Engineer: The target is a bacterial enzyme, D-glycero-beta-D-manno-heptose 1-phosphate adenylyltransferase, or possibly one domain of it.

Its sequence is: MTNLSKSAQEFLEKNKGKKVVFTNGCFDILHSGHVLYLNEAKKQGDVLFLGLNSDNSVRRLKGENRPINKEEDRKYVLENLKAVDFVEIFEEDTPYNLINDVQPDVLVKGGDWAVESIVGHDIVLAKGGEVKSLIFKDGYSTSGIIKSVQGKN

The starting design is an 80-residue minibinder: MKGLSKALEKEYEKIIENATNPEDVRQAFKELVKKFGLNLSKEQNDWTSYVVETLAEDDDLTLEEIAEQALEGFKKIIAQ

Here is the predicted structure of the unmutated complex.
């Protein structure tokens, strides 16, 4: 049984057949680096579905003094970015269940990560999707630095 | 357990001494799980990996701060 909100279910139905890109994060204090990353993530498919850590989830991850911005405000800001097509808040410790519910075609993360360390890689690879890392050397230009892992089924 | 926590911290400090990026910090927890024979659920393992990833996305944290905060989260997970 899916735990997706009604609006998330409607979004995915509306976009059935399109290439769904999934990314996630806290996005507590938004800056241009985040926006550049999200723009590049959107380019990996047709629609960008963003999993947003709830306030409680952020607190468990980053401590009692975080988040600075509450989840409703973070969601509002992200929803108004051109690259972000949908935002779903998740309460769980990781985005694993949300990724399983969304079944994205492309899972994107920022940084230089081993595929096996990316939460949800198994779900996406099992359906023949792609898992990609976007590397930003010294917080500079994303041009031409994209890694991808071919799905194998 | 007090002795287990101190042993974990000592071994962690040894492993991360040469860490140069957040993935090295994530791999350190995999080594700790193996070395101390910890029986973590899939959710706990995923959380351990995700904590490092989430902290690394914060521009305000140095690698040392990421490693310190990640260890504190890891200790809470294994204390359950």
């Amino acid at each position: 049984m899916t735990n997706l909100s009604k609006s998330a279910q409607e979004f995915l139905e509306k976009n059935k057949g399109k290439k769904v890109v999934f990314t996630n994060g806290c996005f507590d204090i938004l800056h241009s680096g985040h926006v550049l990353y999200l723009n590049e993530a959107k380019k990996q498919g047709d629609v960008l579905f963003l999993g947003l850590n709830s306030d409680n989830s952020v607190r468990r991850l980053k401590g009692e003094n975080r988040p600075i911005n509450k989840e409703e405000d973070r969601k509002y800001v992200l929803e108004n970015l051109k690259a972000v097509d949908f935002v779903e808040i998740f309460e769980e410790d990781t985005p694993y269940n949300l990724i399983n519910d969304v079944q994205p075609d492309v899972l994107v993360k920022g940084g230089d990560w081993a595929v096996e360390s990316i939460v949800g890689h198994d779900i996406v690879l099992a359906k023949g999707g792609e898992v990609k890392s976007l590397i930003f050397k010294d917080g500079y230009s994303t041009s031409g630095i994209i890694k991808s892992v071919q799905g194998k089924n | 357990m007090k002795g287990l926590s101190k042993a974990l911290e000592k071994e962690y400090e040894k492993i991360i001494e040469n860490a140069t990026n957040p993935e090295d910090v994530r791999q350190a927890f995999k080594e700790l799980v193996k070395k101390f024979g910890l029986n973590l659920s899939k959710e706990q393992n995923d959380w351990t990996s995700y904590v490092v990833e989430t902290l690394a996305e914060d521009d305000d944290l140095t690698l040392e701060e990421i490693a310190e905060q990640a260890l504190e989260g890891f200790k809470k997970i294994i204390a359950q």

What is the site like?

Analyst: It is mostly loops and helices. The target offers nonpolar surface at L61, P95, W113 and V119, and positive charge at K62, R66 and K109. The binder meets it mainly with helix 3, assisted by helix 2. All structures, and all verdicts on binding, are computed rather than measured.

Engineer: Call the best design so far the template. Mutated positions are the binder's, and the residues they contact are the target's. The first variant has E to D at position 23, which touches W113 and S117 from helix 2, and D to T at 58, which pairs with K62 and R66 from helix 3.

Analyst: It scores below the start, with no reliable pose. Losing two salt bridges is a plausible cause, though the mutations are not separated.

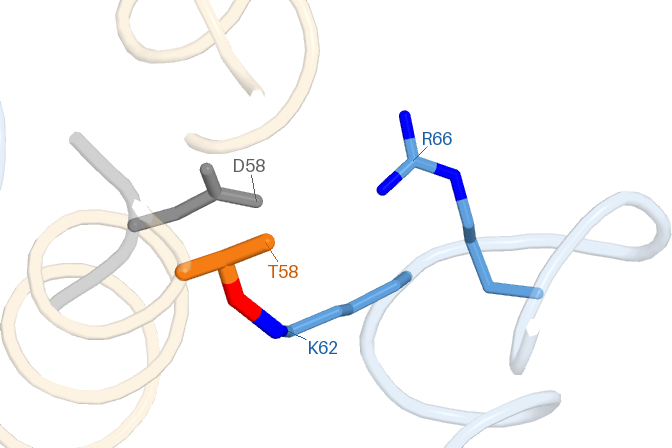
D to T at position 58 beside K62 and R66, with the old side chain gray, the new one orange and target residues blue. Dashes in these pictures mark polar contacts in a single prediction; a bond that most other predictions lack is treated as absent in the text.

Engineer: What about R to H at position 26, which contacts W113 and S117, with T to Y at 54, which rests on L61 and K62?

Analyst: The pair is expected to hurt. The binder's placement is uncertain, but tyrosine may be too bulky at 54.

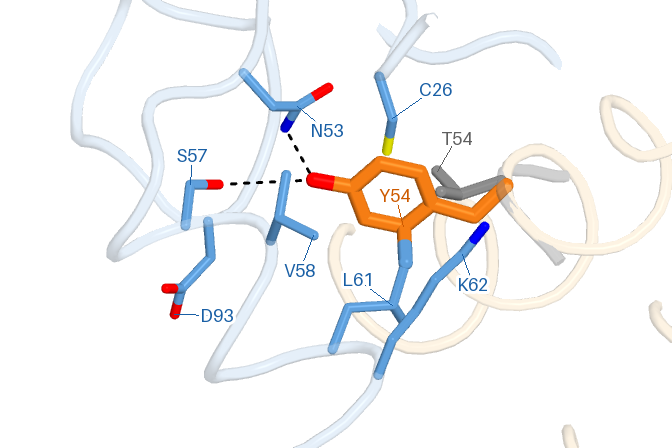
T to Y at position 54, near target L61 and K62.

Engineer: And V to M at position 51, which grazes L61, with E to K at 53, which lies against W113 and salt-bridges K109?

Analyst: This scores below the template and has no dependable pose. The new lysine probably repels target K109.

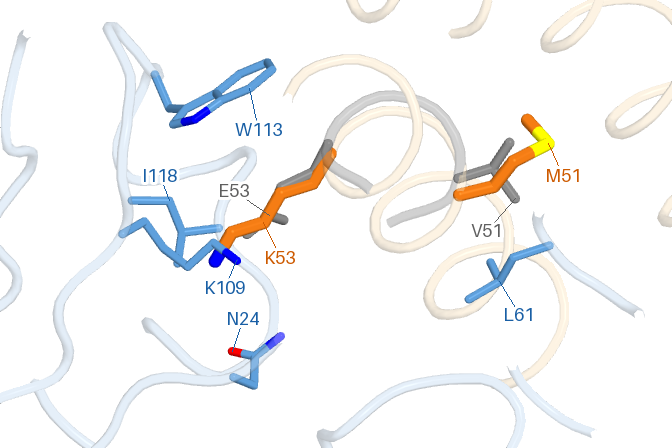
E to K at position 53 and V to M at 51, overlaid on the template's pose near target L61, K109 and W113.

Engineer: Take W to Y at position 47, which covers R60, L61, D93 and T94, with E to Q at 53, the partner of K109.

Analyst: That scores far above the start and becomes the template. Binder Y47 keeps all those contacts except R60. Q53 stays against K109 and W113, trading the salt bridge for hydrogen bonds to S117, while binder R26 and K30 lose theirs to that serine. Either the smaller ring or the neutral amide may fit better.

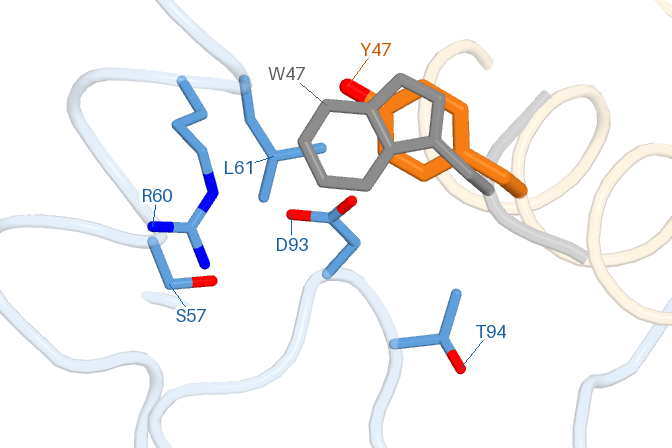
W to Y at position 47, near target R60, L61, D93 and T94.

Engineer: Suppose we put Q to W at position 53, replacing that S117 partner, and L to M at 55, which only brushes L61 and K62.

Analyst: The variant scores far below the template. W53 touches N24, K109 and W113, and M55 meets K62. The S117 hydrogen bonds vanish, as does binder E57's salt bridge to K109, suggesting that the large ring disrupts a polar network.

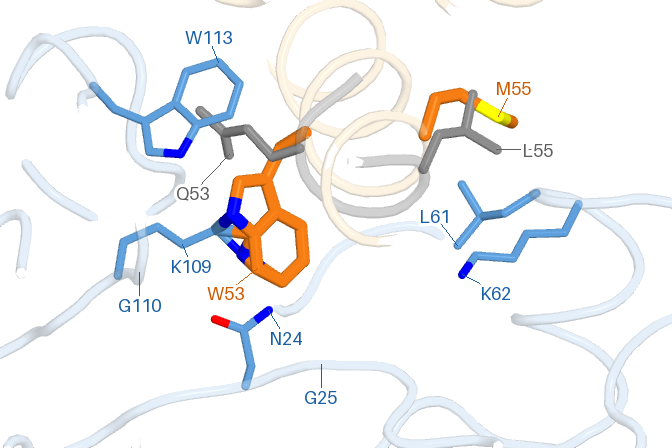
Q to W at position 53 and L to M at 55, near target K62, K109 and W113.

Engineer: Next come E to V at position 23 and A to M at 56, both on W113, plus Y to R at 50. That tyrosine hydrogen-bonds to N24 and N53 amid L61, D93, T94, P95 and V119.

Analyst: Together they are expected to hurt badly, and no convincing pose emerges. Arginine probably cannot replace a ring that fills a partly nonpolar pocket.

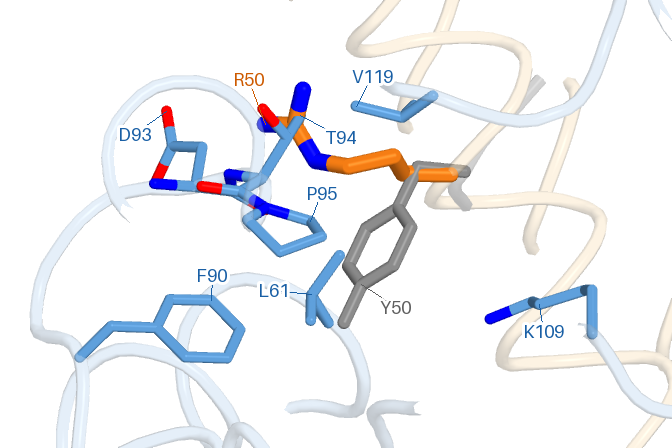
Y to R at position 50, overlaid on the template's pose near target L61, P95 and V119.

Engineer: How about Y to Q at position 50 in that pocket, Y to W at 47 over L61, D93 and T94, and D to W at 58, the partner of K62 and R66?

Analyst: They score far below the template, without a trustworthy pose. Removing both the pocket ring and the acid likely costs two anchors.

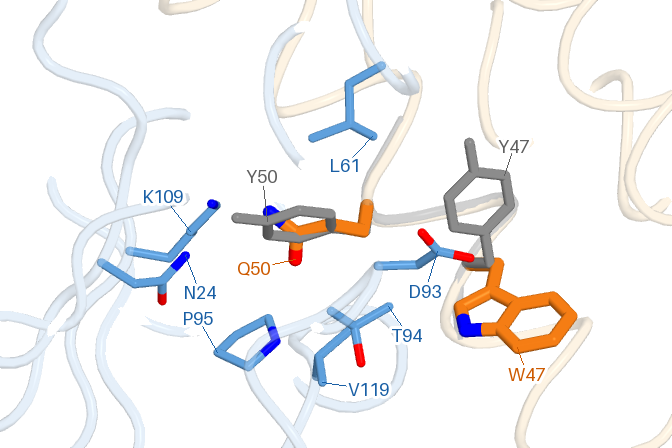
Y to Q at position 50 and Y to W at 47, overlaid on the template's pose near target L61, D93 and P95.

Engineer: What of D to Q at position 46, which sits on V119, with Y to L at 47, over L61, D93 and T94?

Analyst: That is expected to hurt. Q46 keeps V119, but L47 reaches only D93, and binder K42 leaves target Y96. The thinner packing may be responsible.

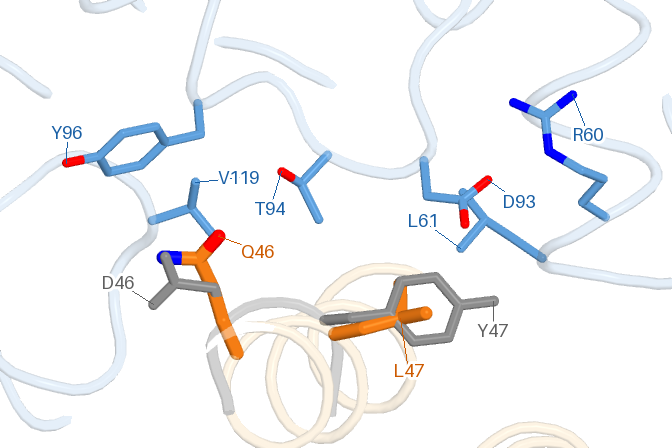
Y to L at position 47 and D to Q at 46, near target D93, Y96 and V119.

Engineer: On helix 2, consider E to D at position 23, against W113, and R to L at 26, against W113 and S117.

Analyst: It scores about level with the template, which stays. D23 still meets W113, L26 hardly reaches either partner, and binder Y50 gains packing against N53. The arginine appears dispensable.

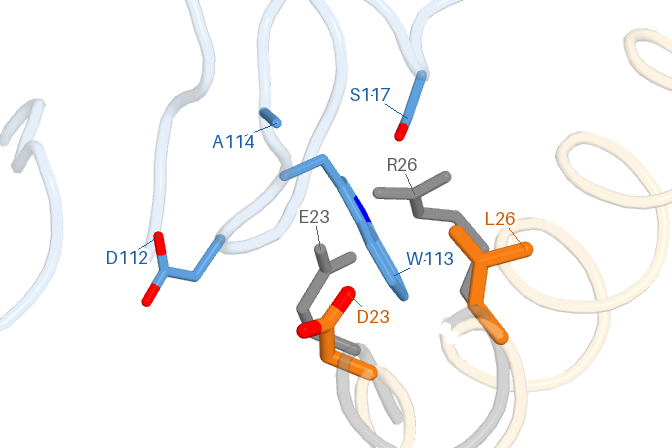
R to L at position 26 and E to D at 23, near target W113 and S117.

Engineer: Now Y to E at position 50 in the pocket, E to R at 57, which pairs with K109, and D to L at 59, a loop residue hydrogen-bonded to H31.

Analyst: This scores far below the template and cannot be placed reliably. Burying an acid and setting arginine beside target K109 could both be costly.

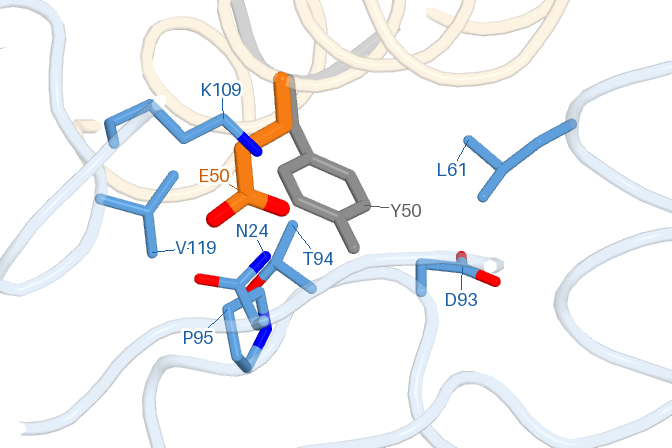
Y to E at position 50, overlaid on the template's pose near target N24, P95 and V119.

Engineer: And E to Q at position 23, on W113, with T to S at 54, which now only skims C26, L61 and K62?

Analyst: The pair is expected to help, and both mutations enter the template. S54 settles on L61 and makes a backbone hydrogen bond to K62. Q23 keeps W113, binder Y50 gains packing against N53, and binder R26 draws away from the target. The smaller serine may let helix 3 sit closer, though its effect is not isolated.

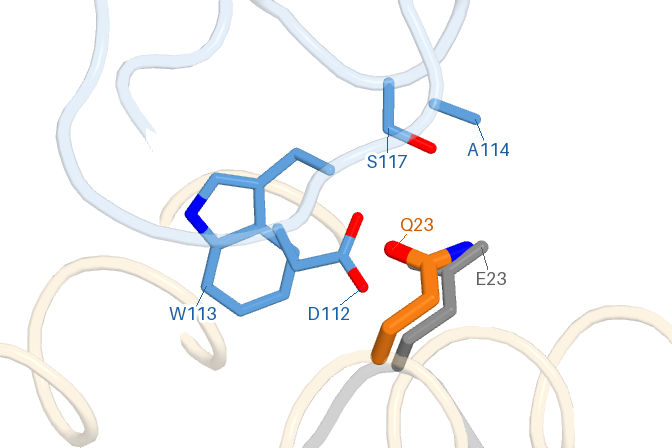
E to Q at position 23, near target W113, A114 and S117.

Engineer: Try Q to L at position 23, on W113, R to Q at 26, now scarcely in contact, and Y to A at 50, bonded to N24 and N53.

Analyst: It scores below the template. L23 keeps W113, Q26 engages W113 and S117, and binder E57 swaps K109 for the backbone of C26 and F27. A50 leaves the pocket nearly empty, which probably outweighs the new contacts.

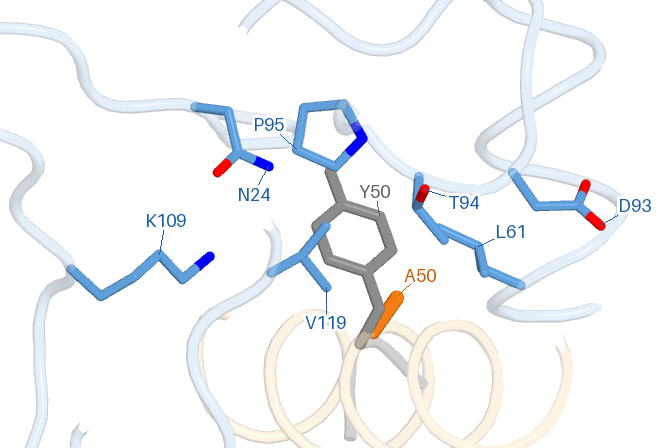
Y to A at position 50, near target N24, L61, P95 and V119.

Engineer: What about D to E at position 24, which has no stable contact, D to W at 46, on V119, and Y to L at 47, on L61, D93 and T94?

Analyst: These are expected to hurt greatly. E24 stays off the target, L47 loses L61, and W46 adds Y96. Binder K42 loses both Y96 and its salt bridge to D122, so the tryptophan may be displacing it.

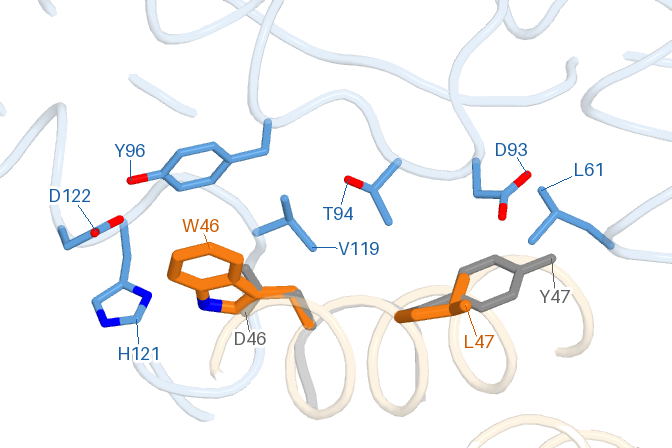
Y to L at position 47 and D to W at 46, near target D93, Y96, V119 and D122.

Engineer: Take Y to L at position 47 again, this time with L to Y at 55, which grazes K62, and D to G at 59, which hydrogen-bonds to H31.

Analyst: This variant scores above the template and replaces it. L47 touches D93 and T94, and Y55 lies against K62. G59 nearly lets go of H31, but the backbones of binder E57 and D58 now bond to that histidine, and binder Q23 bonds to the backbone of A114. Since L47 also appears in two lower-scoring variants, the gain may come from the new ring or a more flexible loop.

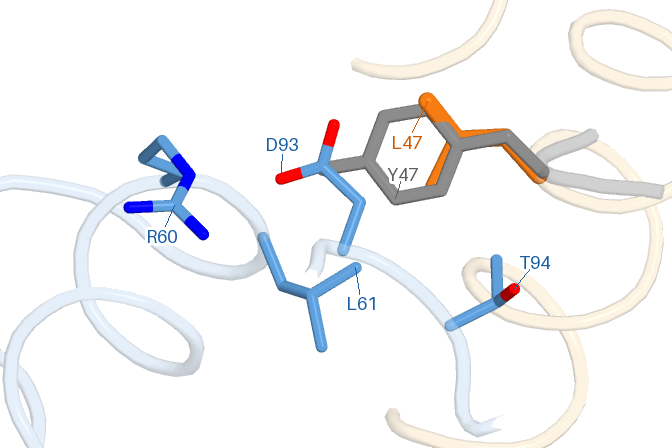
Y to L at position 47, near target L61, D93 and T94.

Engineer: Next are Q to D at position 23, which contacts W113 and A114, V to I at 33, with no lasting contact, and K to E at 42, which holds Y96 and D122.

Analyst: The set scores below the template. D23 keeps only W113, and neither I33 nor E42 engages the target. Reversing the charge opposite target D122 is a likely cause.

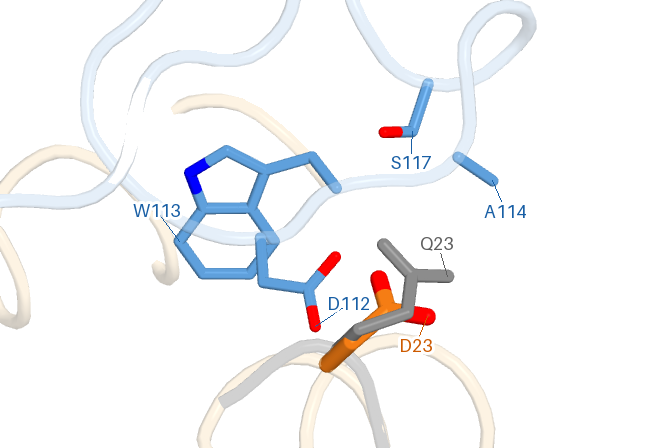
Q to D at position 23, near target D112, W113 and A114.

Engineer: How does D to Q at position 46, on V119, fare with Y to L at 55, on K62?

Analyst: It scores far below the template. Q46 shifts to Y96, binder K42 loses its packing there, and L55 hardly reaches K62. Binder Q23 and S49 also lose contacts with A114 and S117, respectively, though a few others form. Crowding near position 42 and losing the ring may both matter.

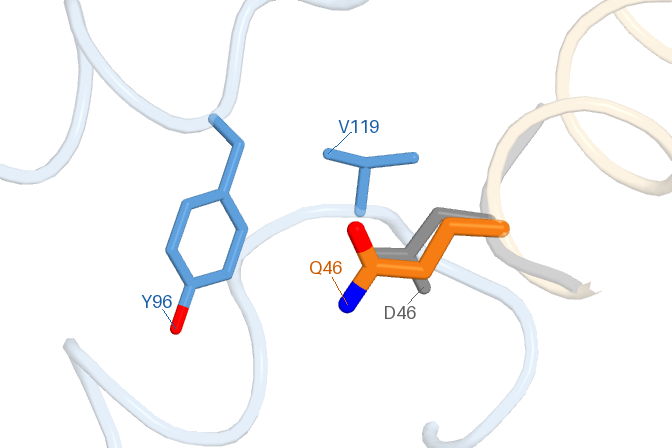
D to Q at position 46, near target Y96 and V119.

Engineer: And Y to E at position 55, against K62, with D to Q at 58, which bridges K62 and R66?

Analyst: They are expected to hurt. E55 makes little contact despite its charge, and Q58 replaces the salt bridges with hydrogen bonds. This basic patch seems to prefer a ring at 55 and an acid at 58.

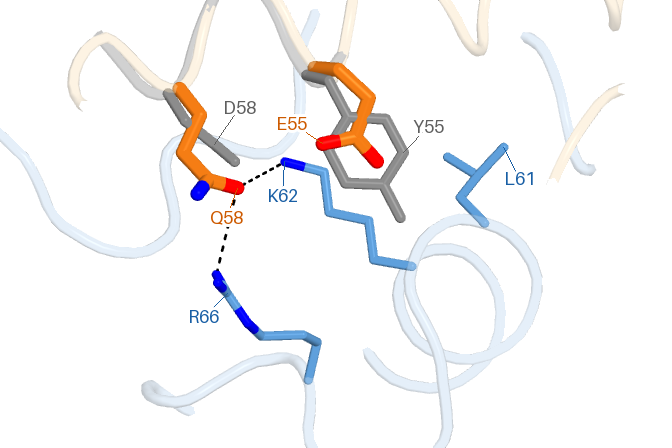
D to Q at position 58 and Y to E at 55, near target K62 and R66.

Engineer: Consider D to S at position 46, on V119, E to Q at 57, paired with K109, and D to M at 58, paired with K62 and R66.

Analyst: That scores far below the template, with no credible pose. Three acids disappear, and the lost salt bridges probably explain much of the drop.

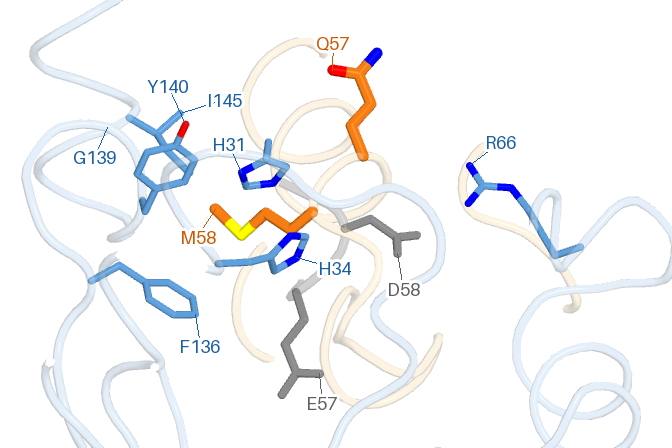
D to M at position 58 and E to Q at 57, near target H31, H34 and R66.

Engineer: What about Q to I at position 23, on W113 and A114, with E to Y at 57, which pairs with K109 and bonds through its backbone to H31 and H34?

Analyst: The pair scores below the template. I23 touches D112 and W113 but loses the A114 bond. Y57 keeps its backbone bonds and reaches G110 and F136, while binder A56 loses W113 and binder D58 loses H31. The added packing apparently cannot repay these losses and the missing salt bridge.

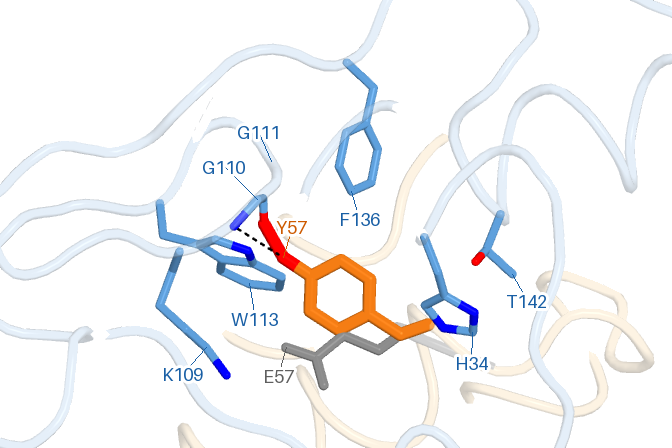
E to Y at position 57, near target K109, G110 and F136.

Engineer: Which design is best overall?

Analyst: The template carrying Q23, L47, Q53, S54, Y55 and G59. It scores far above the start, and its interface is predicted with confidence.

Its sequence is: MKGLSKALEKEYEKIIENATNPQDVRQAFKELVKKFGLNLSKEQNDLTSYVVQSYAEDGDLTLEEIAEQALEGFKKIIAQ

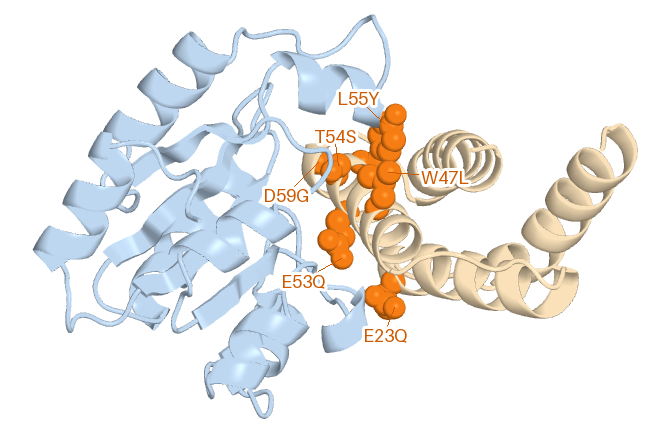
The final complex, with the target pale blue, the binder pale orange and side chains that differ from the start as orange spheres.

Engineer: So what does this target want from a binder?

Analyst: The predictions favor tyrosine at position 50, with its ring among target L61, P95 and V119 and hydrogen bonds to N24 and N53. They also favor matched charges: binder K42 opposite D122, E57 opposite K109, and D58 opposite K62 and R66. Target W113 is best covered by binder P22, Q23, V52, Q53 and A56. Near target L61 and K62, the preferred arrangement is a small residue at 54 and an aromatic one at 55, followed by glycine in the loop at 59. Position 47 accepts tyrosine or leucine, and 26 appears tolerant.

The predictions argue against removing the ring at 50, neutralizing or reversing those paired charges, and adding bulk at 46, 53 or 54. Because every variant combines mutations, each single-position preference remains an inference.